The target was a flavodoxin domain-containing protein from Bacillota, possibly just one domain of it.

Target sequence: MFTAVVYNSCTGSCKKYAELIAEQLGINAVEFGKAKGLGDGKVVYVGWLFAGKIMGLDKAFDMYDIGAVCQVGMGAVNEDSERIGREKNGIKPEMPLFCLQGGFDLKKLPLHYRLMMTLMNKNIAKRLNEKGELNEQEKATLKMAETGCGEPASWCVDDVVAWCKEH

Starting minibinder: SEARRELYRMAKEFSRRYLASGGSKEVAREFLASLESFLEELKEKGASFEDIMHAEDMIDITKQFFL

Here is the predicted structure of the unmutated complex.
């Protein structure tokens, strides 16, 4: 039923996740905005997070028949991540939302986003440095915020793939 | 693209003023107004899907994080 994975990537994490998902589903990963002729099938949208917004999501809903959404952010994924993502992005309960931790590389961001991300990273690092002990994803987030680059604690798409195979 | 260069110039000026003011919401509101005006200009001249998307996303970020 799913025919493509459409990704909106700045630092490569959404592309990597999209390629992992697409490979396991036996479909193509296609870049957002350059995806023509996808047919009538449903797509998985993989978008990067900026200030809690899944970038490009509103336009993606206008352009594609989206059956599942993945948000990719440098922040640690916890029990509140899905609820917050739904609230900030207006995602209805019937639309599955998957929360994935991505890598980060400030040098790979378009210049117009780079300056705003620098401001946000100062706040993120301050918050994490004031917190007590950090889990592995929080440690990865802190490193990325302080140094401007890094990798997620892990790369896992099992839940997304299982959902798409069942629906 | 020329639109992305203009968005960069706007973000650069915003960043400078926002930091200098200690995070003034008035500075953020002025930035938002400039972005909204620029978005309308892009739509009127038929700018690319990508350029319009970037402007819309910057507006959303400004509303959510800086205001």

None of these binders was made or tested; every structure and binding effect is a prediction.

## Candidate 1

We began with Lys45Arg, in the binder's second helix, which was likely on par with the reference, our best design so far and at this point the starting sequence. The replacement kept the positive charge, and neither version could be placed reliably on the target.

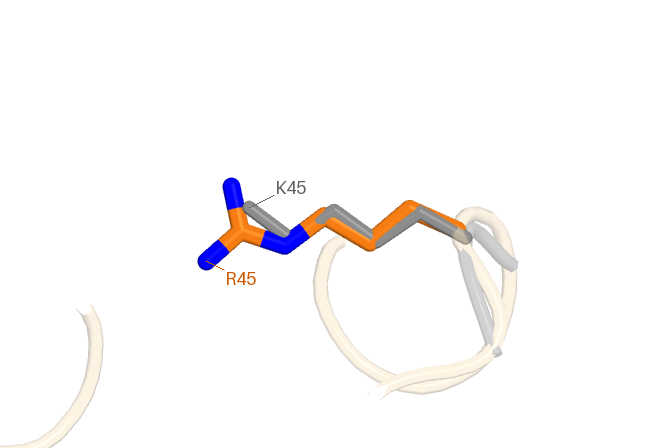
Lys45Arg, with the old binder overlaid on the new pose, the old side chain gray and the new one orange; target residues would be blue, but none is close enough to draw. Throughout, dashed lines are the polar contacts of just the one model drawn; the text goes by what most predictions agree on, which may be fewer bonds.

## Candidate 2

The binder was altered by Met53Leu, in its third helix, and its predicted grip stayed much as it was. Trading a flexible hydrophobic side chain for a branched one left the binding position unresolved.

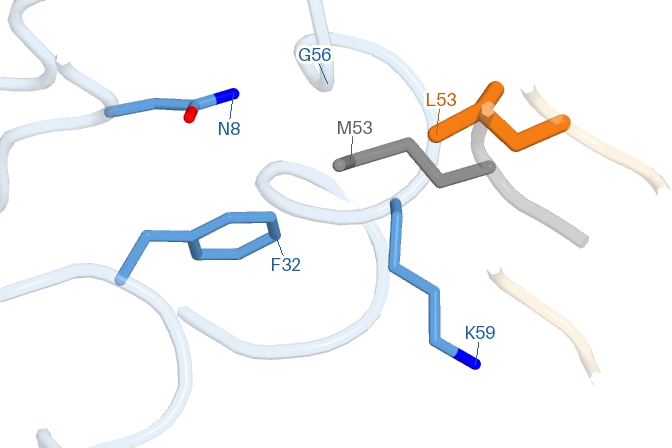
Met53Leu, with target Asn8, Phe32, Gly56 and Lys59.

## Candidate 3

Asp60Thr, also in the third helix, was likely neutral for binding. Where the aspartate had no dependable placement, the uncharged threonine grazed target Ala51, apparently too lightly to matter.

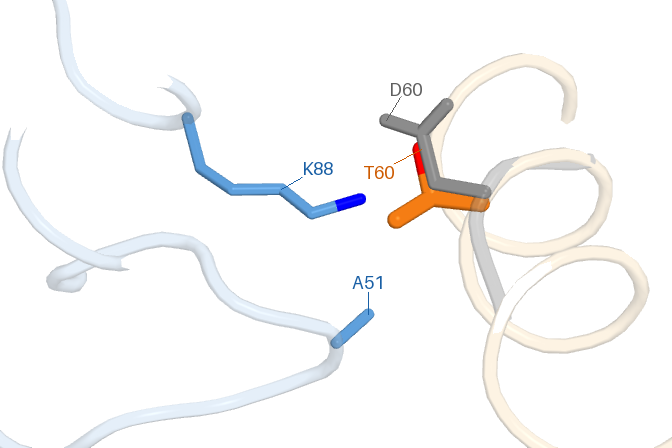
Asp60Thr, with target Ala51 and Lys88 and the old binder overlaid on the new pose.

## Candidate 4

Incorporating Leu19Glu, in the first helix, left the predicted affinity about the same. The leucine had no trustworthy contacts, while the glutamate rested against target Leu119 and formed a salt bridge with target Lys122. That was a sensible pairing of charges, yet it brought no gain.

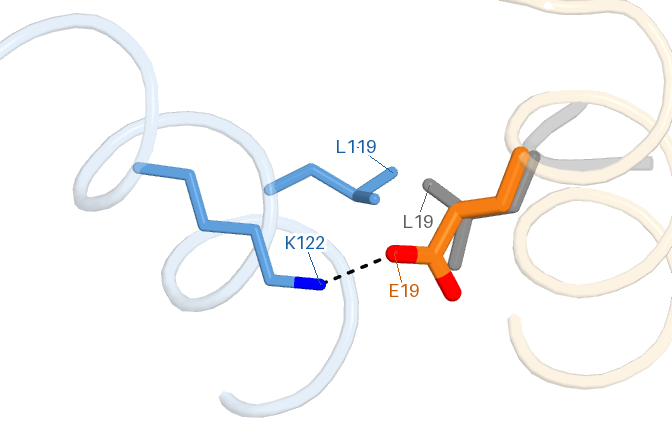
Leu19Glu, with target Leu119 and Lys122.

## Candidate 5

Arg4Met and Ser15Glu in the first helix, with Gln64Asp in the third, gave a binder likely comparable to the reference. All three sites had been unplaced. Now Met4 brushed target His112, Glu15 skimmed target Leu115 and Leu119, and Asp64 lay against target Lys53. Since they came together, a helpful replacement could have been masked by a harmful one.

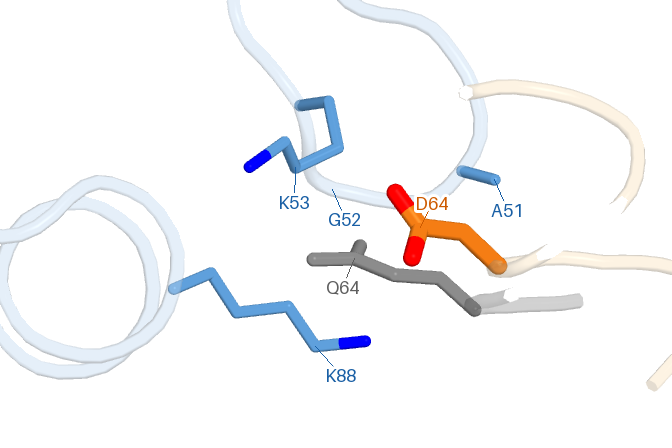
Gln64Asp, with target Ala51, Gly52, Lys53 and Lys88.

## Candidate 6

With Arg4Lys in the first helix, the binder's modelled hold on the target was essentially unchanged. The charge stayed positive, and the binding arrangement stayed uncertain.

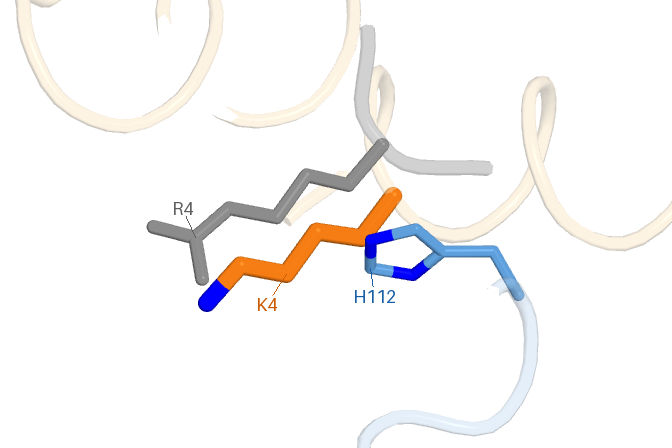
Arg4Lys, with target His112.

## Candidate 7

Arg4Tyr, at the same position, was likely neither a help nor a hindrance to binding. An aromatic ring did no more than the charged arginine to settle the binder on the target.

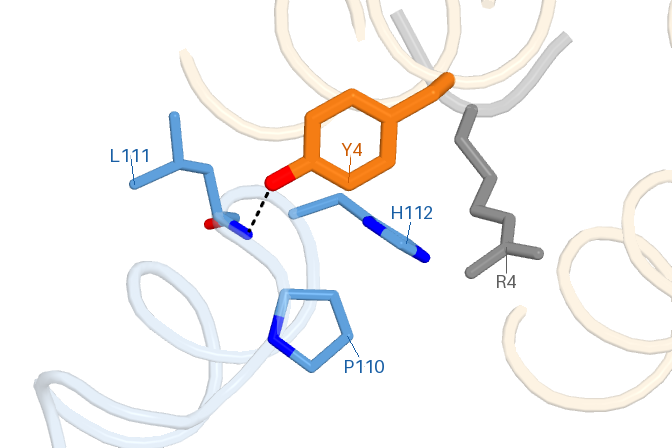
Arg4Tyr, with target Pro110, Leu111 and His112.

## Candidate 8

Incorporating Phe49His and His54Phe in the third helix, with Phe66Tyr in the loop after it, reduced the predicted affinity. Two phenylalanines became more polar and a histidine became nonpolar. With no reliable complex before or after, contacts could not explain the loss, and no single replacement could be blamed.

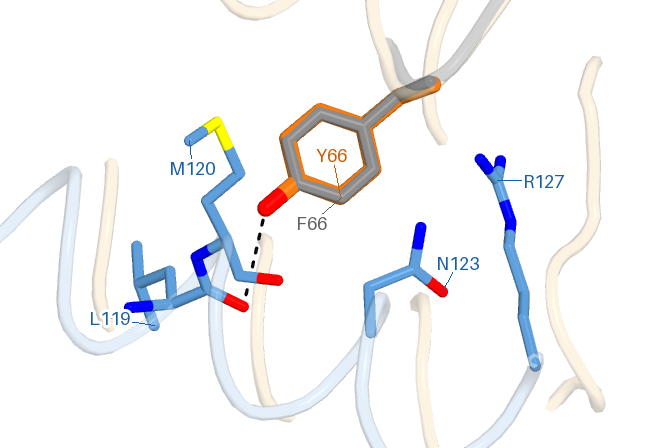
Phe66Tyr, with target Leu119, Met120, Asn123 and Arg127 and the old binder overlaid on the new pose.

## Candidate 9

Tyr8Leu, in the first helix, gave a binder likely level with the reference. The smaller side chain was still bulky and hydrophobic, and the binder still lacked a convincing position.

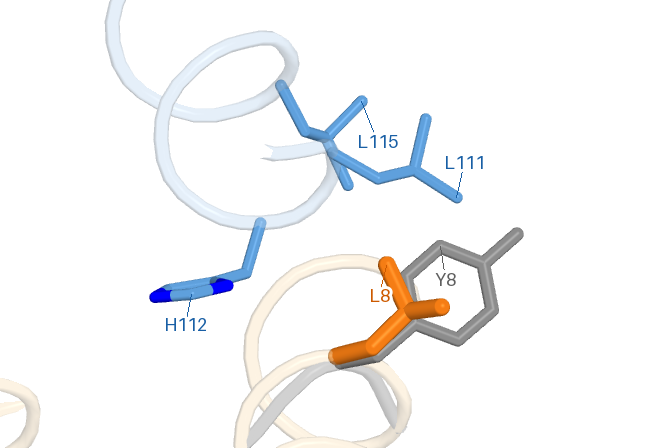
Tyr8Leu, with target Leu111, His112 and Leu115 and the old binder overlaid on the new pose.

## Candidate 10

The third helix was altered by Ile52Val, and the predicted grip hardly moved. Trimming one carbon from a branched side chain did nothing to clarify how the proteins met.

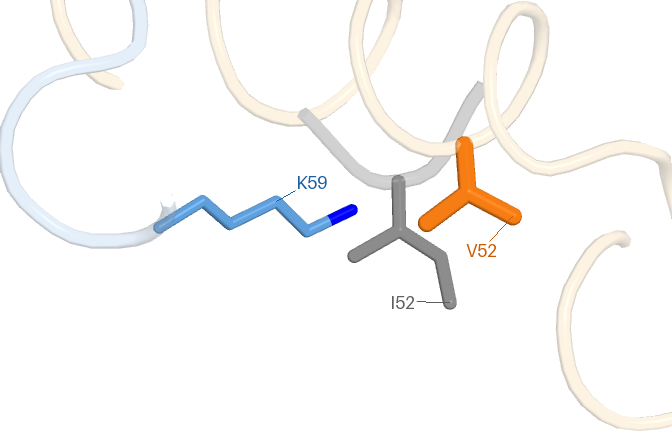
Ile52Val, with target Lys59.

## Candidate 11

Ile61Phe, further along that helix, was likely neutral for binding. The ring offered more hydrophobic surface, but neither residue had contacts we could trust.

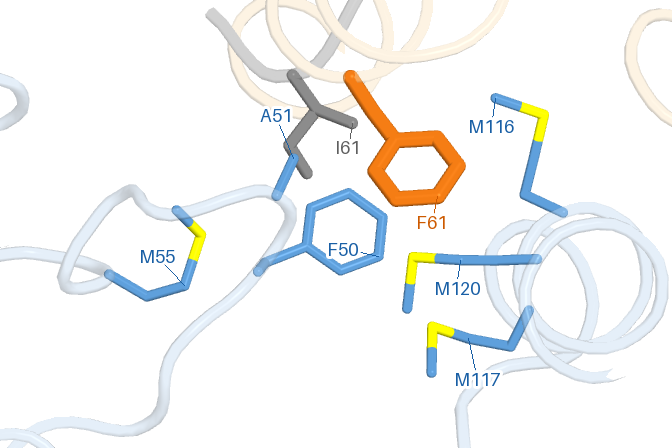
Ile61Phe, with target Phe50, Ala51, Met55, Met116, Met117 and Met120.

## Candidate 12

Incorporating Asp60Ala in the third helix was not expected to alter affinity appreciably. The docking remained uncertain and, as with threonine, removing this negative charge achieved little.

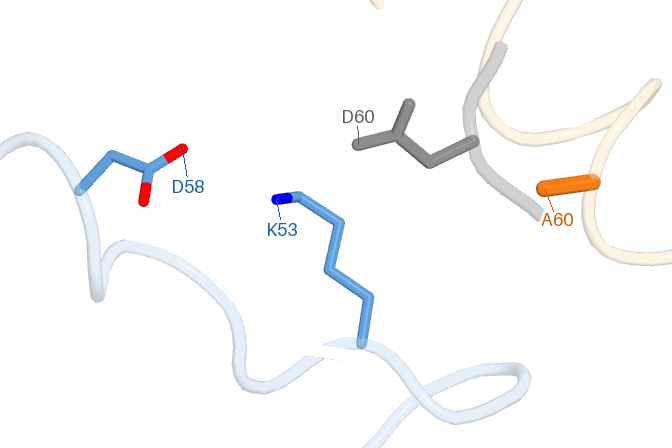
Asp60Ala, with target Lys53 and Asp58.

## Candidate 13

Arg4Gln and Tyr8Gly in the first helix, with Phe65Asn in the third, gave what was likely a better binder than the reference. A previously unplaced binder now had defined contacts. Gln4 leaned on target His112, and Gly8 lightly met target Leu111, His112 and Leu115. Asn65 sat against target Ala51 and Met120, and hydrogen-bonded to the backbone of Ala51.

Shedding bulk may have let the helices approach, and the asparagine's amide could pair with a backbone group as phenylalanine could not. We could not apportion the credit, and all three were carried forward as the new reference.

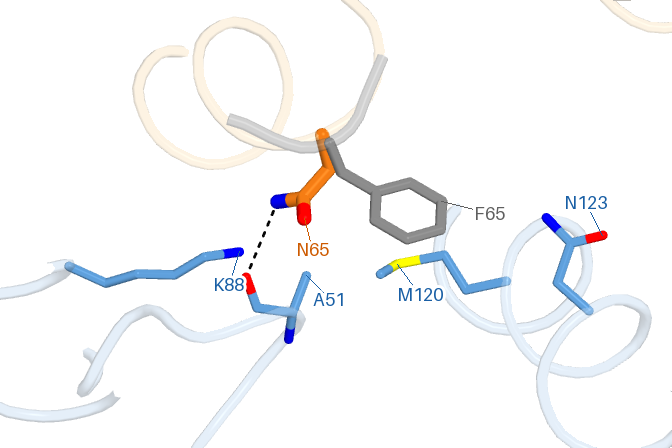
Phe65Asn, with target Ala51, Lys88, Met120 and Asn123.

## Candidate 14

The binder was altered by Leu7Val, in its first helix, and its predicted grip loosened. The leucine had rested on target His112; with valine, the complex became uncertain again. Valine is shorter and less comfortable in a helix, and either property could have cost that support.

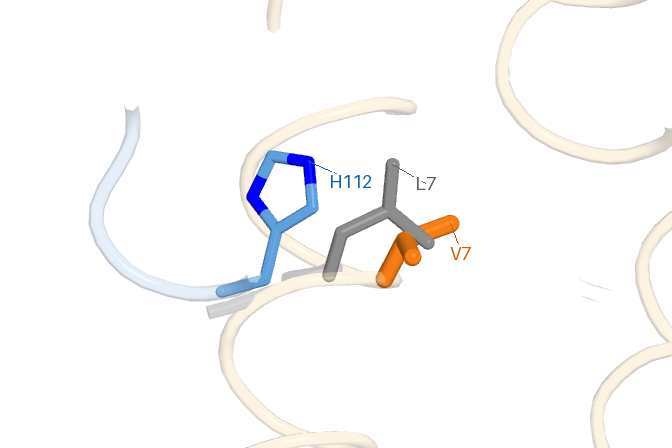
Leu7Val, with target His112.

## Candidate 15

Phe31Leu, in the second helix, was likely beneficial for binding. Both residues pressed against target Met116, so the contacts alone did not explain the gain. Perhaps leucine kept the hydrophobic pairing with less crowding. It joined the reference.

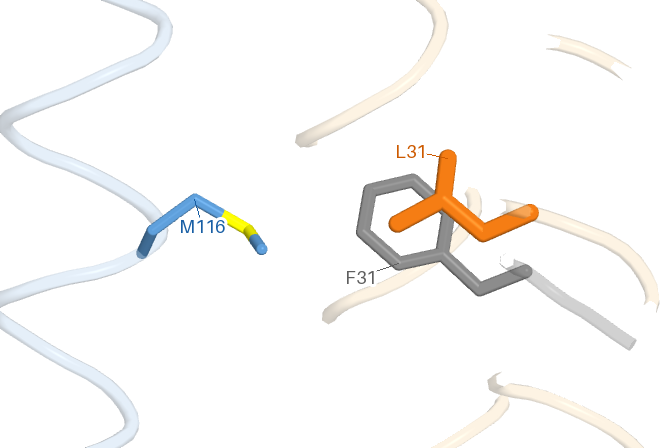
Phe31Leu, with target Met116.

## Candidate 16

Incorporating Gly8Gln in the first helix made little difference to predicted affinity. The glycine's glancing contacts with target Leu111, His112 and Leu115 gave way to firmer contact with Leu111, and binder Lys12 now reached target Leu115. The position evidently had room for more than glycine, but filling it earned nothing, and the reference kept Gly8.

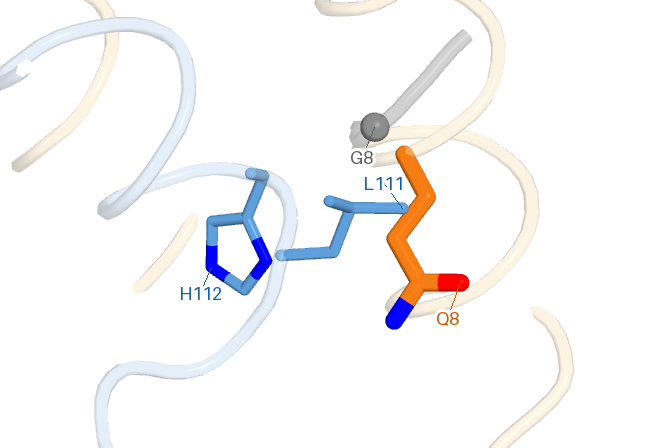
Gly8Gln, with target Leu111 and His112.

## Candidate 17

Phe14Trp, in the first helix, gave what was likely a far poorer binder than the reference. The phenylalanine had nestled against target Met116 and Leu119, whereas the tryptophan version could not be docked with confidence. The larger double ring probably did not fit against that hydrophobic patch.

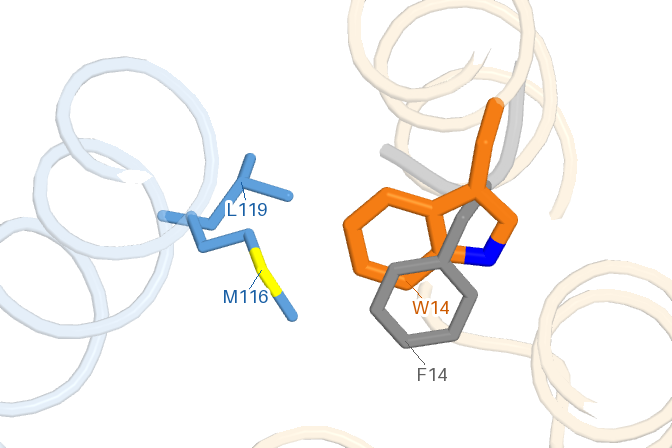
Phe14Trp, with target Met116 and Leu119.

## Candidate 18

The third helix was altered by His54Phe, this time alone, and the modelled hold weakened. Both rings lay against target His112 and Tyr113, but only histidine could hydrogen-bond to Tyr113. Binder Phe49 also lost target Met63, binder Met53 lost target Phe32, and binder Glu56 lost its salt bridge to target Lys59. That suggested the hydrogen bond helped position the whole helix.

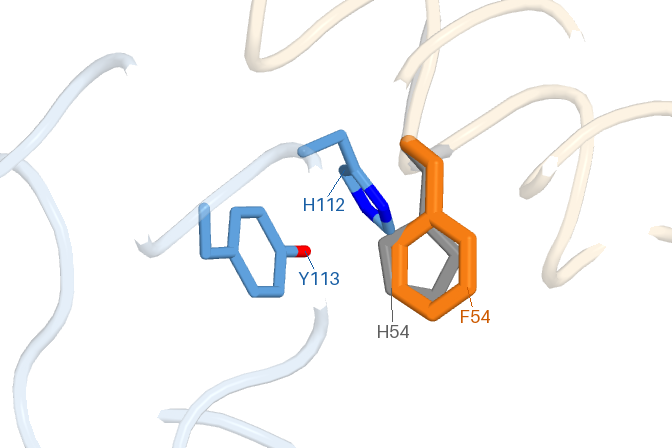
His54Phe, with target His112 and Tyr113 and the old binder overlaid on the new pose.

## Candidate 19

Gln64Asp in the third helix, now on its own, was likely highly beneficial for binding. Both residues only brushed target Lys53, and binder Asn65 lost its contact with target Met120, so the contacts did not account for so large a gain. Longer-range attraction between the aspartate and that lysine was one possibility. In candidate 5, this replacement had come with two others, on an unsettled binder, and the set had brought no gain. Here it was carried forward.

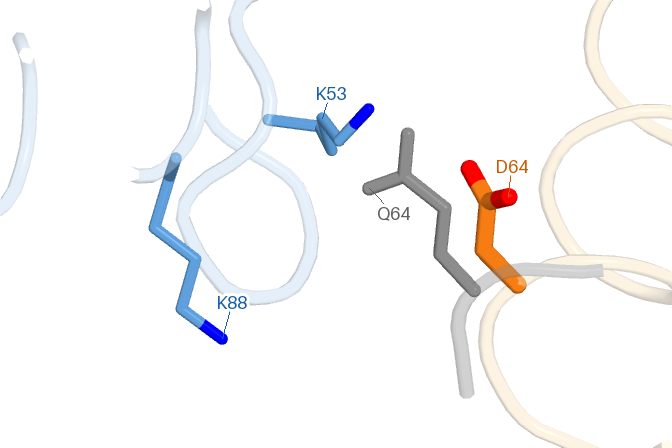
Gln64Asp, with target Lys53 and Lys88.

## What the target wanted

The best design overall was candidate 19, carrying Arg4Gln, Tyr8Gly, Phe31Leu, Gln64Asp and Phe65Asn. It was predicted to bind far better than the start, with a confidently modelled interface.

Final sequence: SEAQRELGRMAKEFSRRYLASGGSKEVARELLASLESFLEELKEKGASFEDIMHAEDMIDITKDNFL

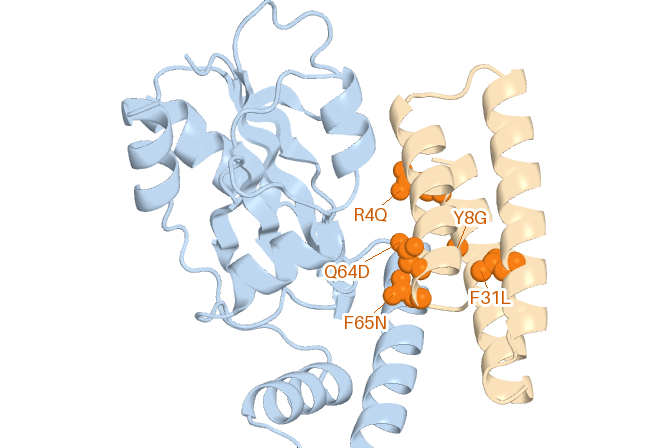
The whole final complex, with the target pale blue, the binder pale orange and side chains that differ from the start as orange spheres.

The predictions favored a closely fitted, largely hydrophobic face against the target helix bearing His112, Leu115, Met116 and Leu119. Binder Gln4, Leu7 and Ala11 met His112, with Ala11 also touching Leu115. Binder Phe14, Ser15, Tyr18, Leu19 and Phe66 gathered around Leu119, while Phe14, Leu31, Met58, Ile61 and Phe66 covered Met116. Size mattered: leucine was preferred to valine at binder position 7 and to phenylalanine at 31, and phenylalanine was strongly preferred to tryptophan at 14.

The binder's third helix extended that surface, with Ile61 against target Phe50, Met55 and Tyr113, Phe49 against target Phe32, Gly33, Lys59 and Met63, and Met53 against target Phe32. Among the polar links, binder His54 and Asp57 hydrogen-bonded to target Tyr113, binder Tyr18 did so to target Asn123, and binder Glu56 paired with target Lys59. Of those, only His54 was probed, and it was favored over a nonpolar ring.

The predictions also favored an acidic residue at binder position 64, near target Lys53, and the combination of Gln4, Gly8 and Asn65, though glutamine served about as well at 8. They argued against shortening Leu7, enlarging Phe14 or removing the hydrogen bond from His54.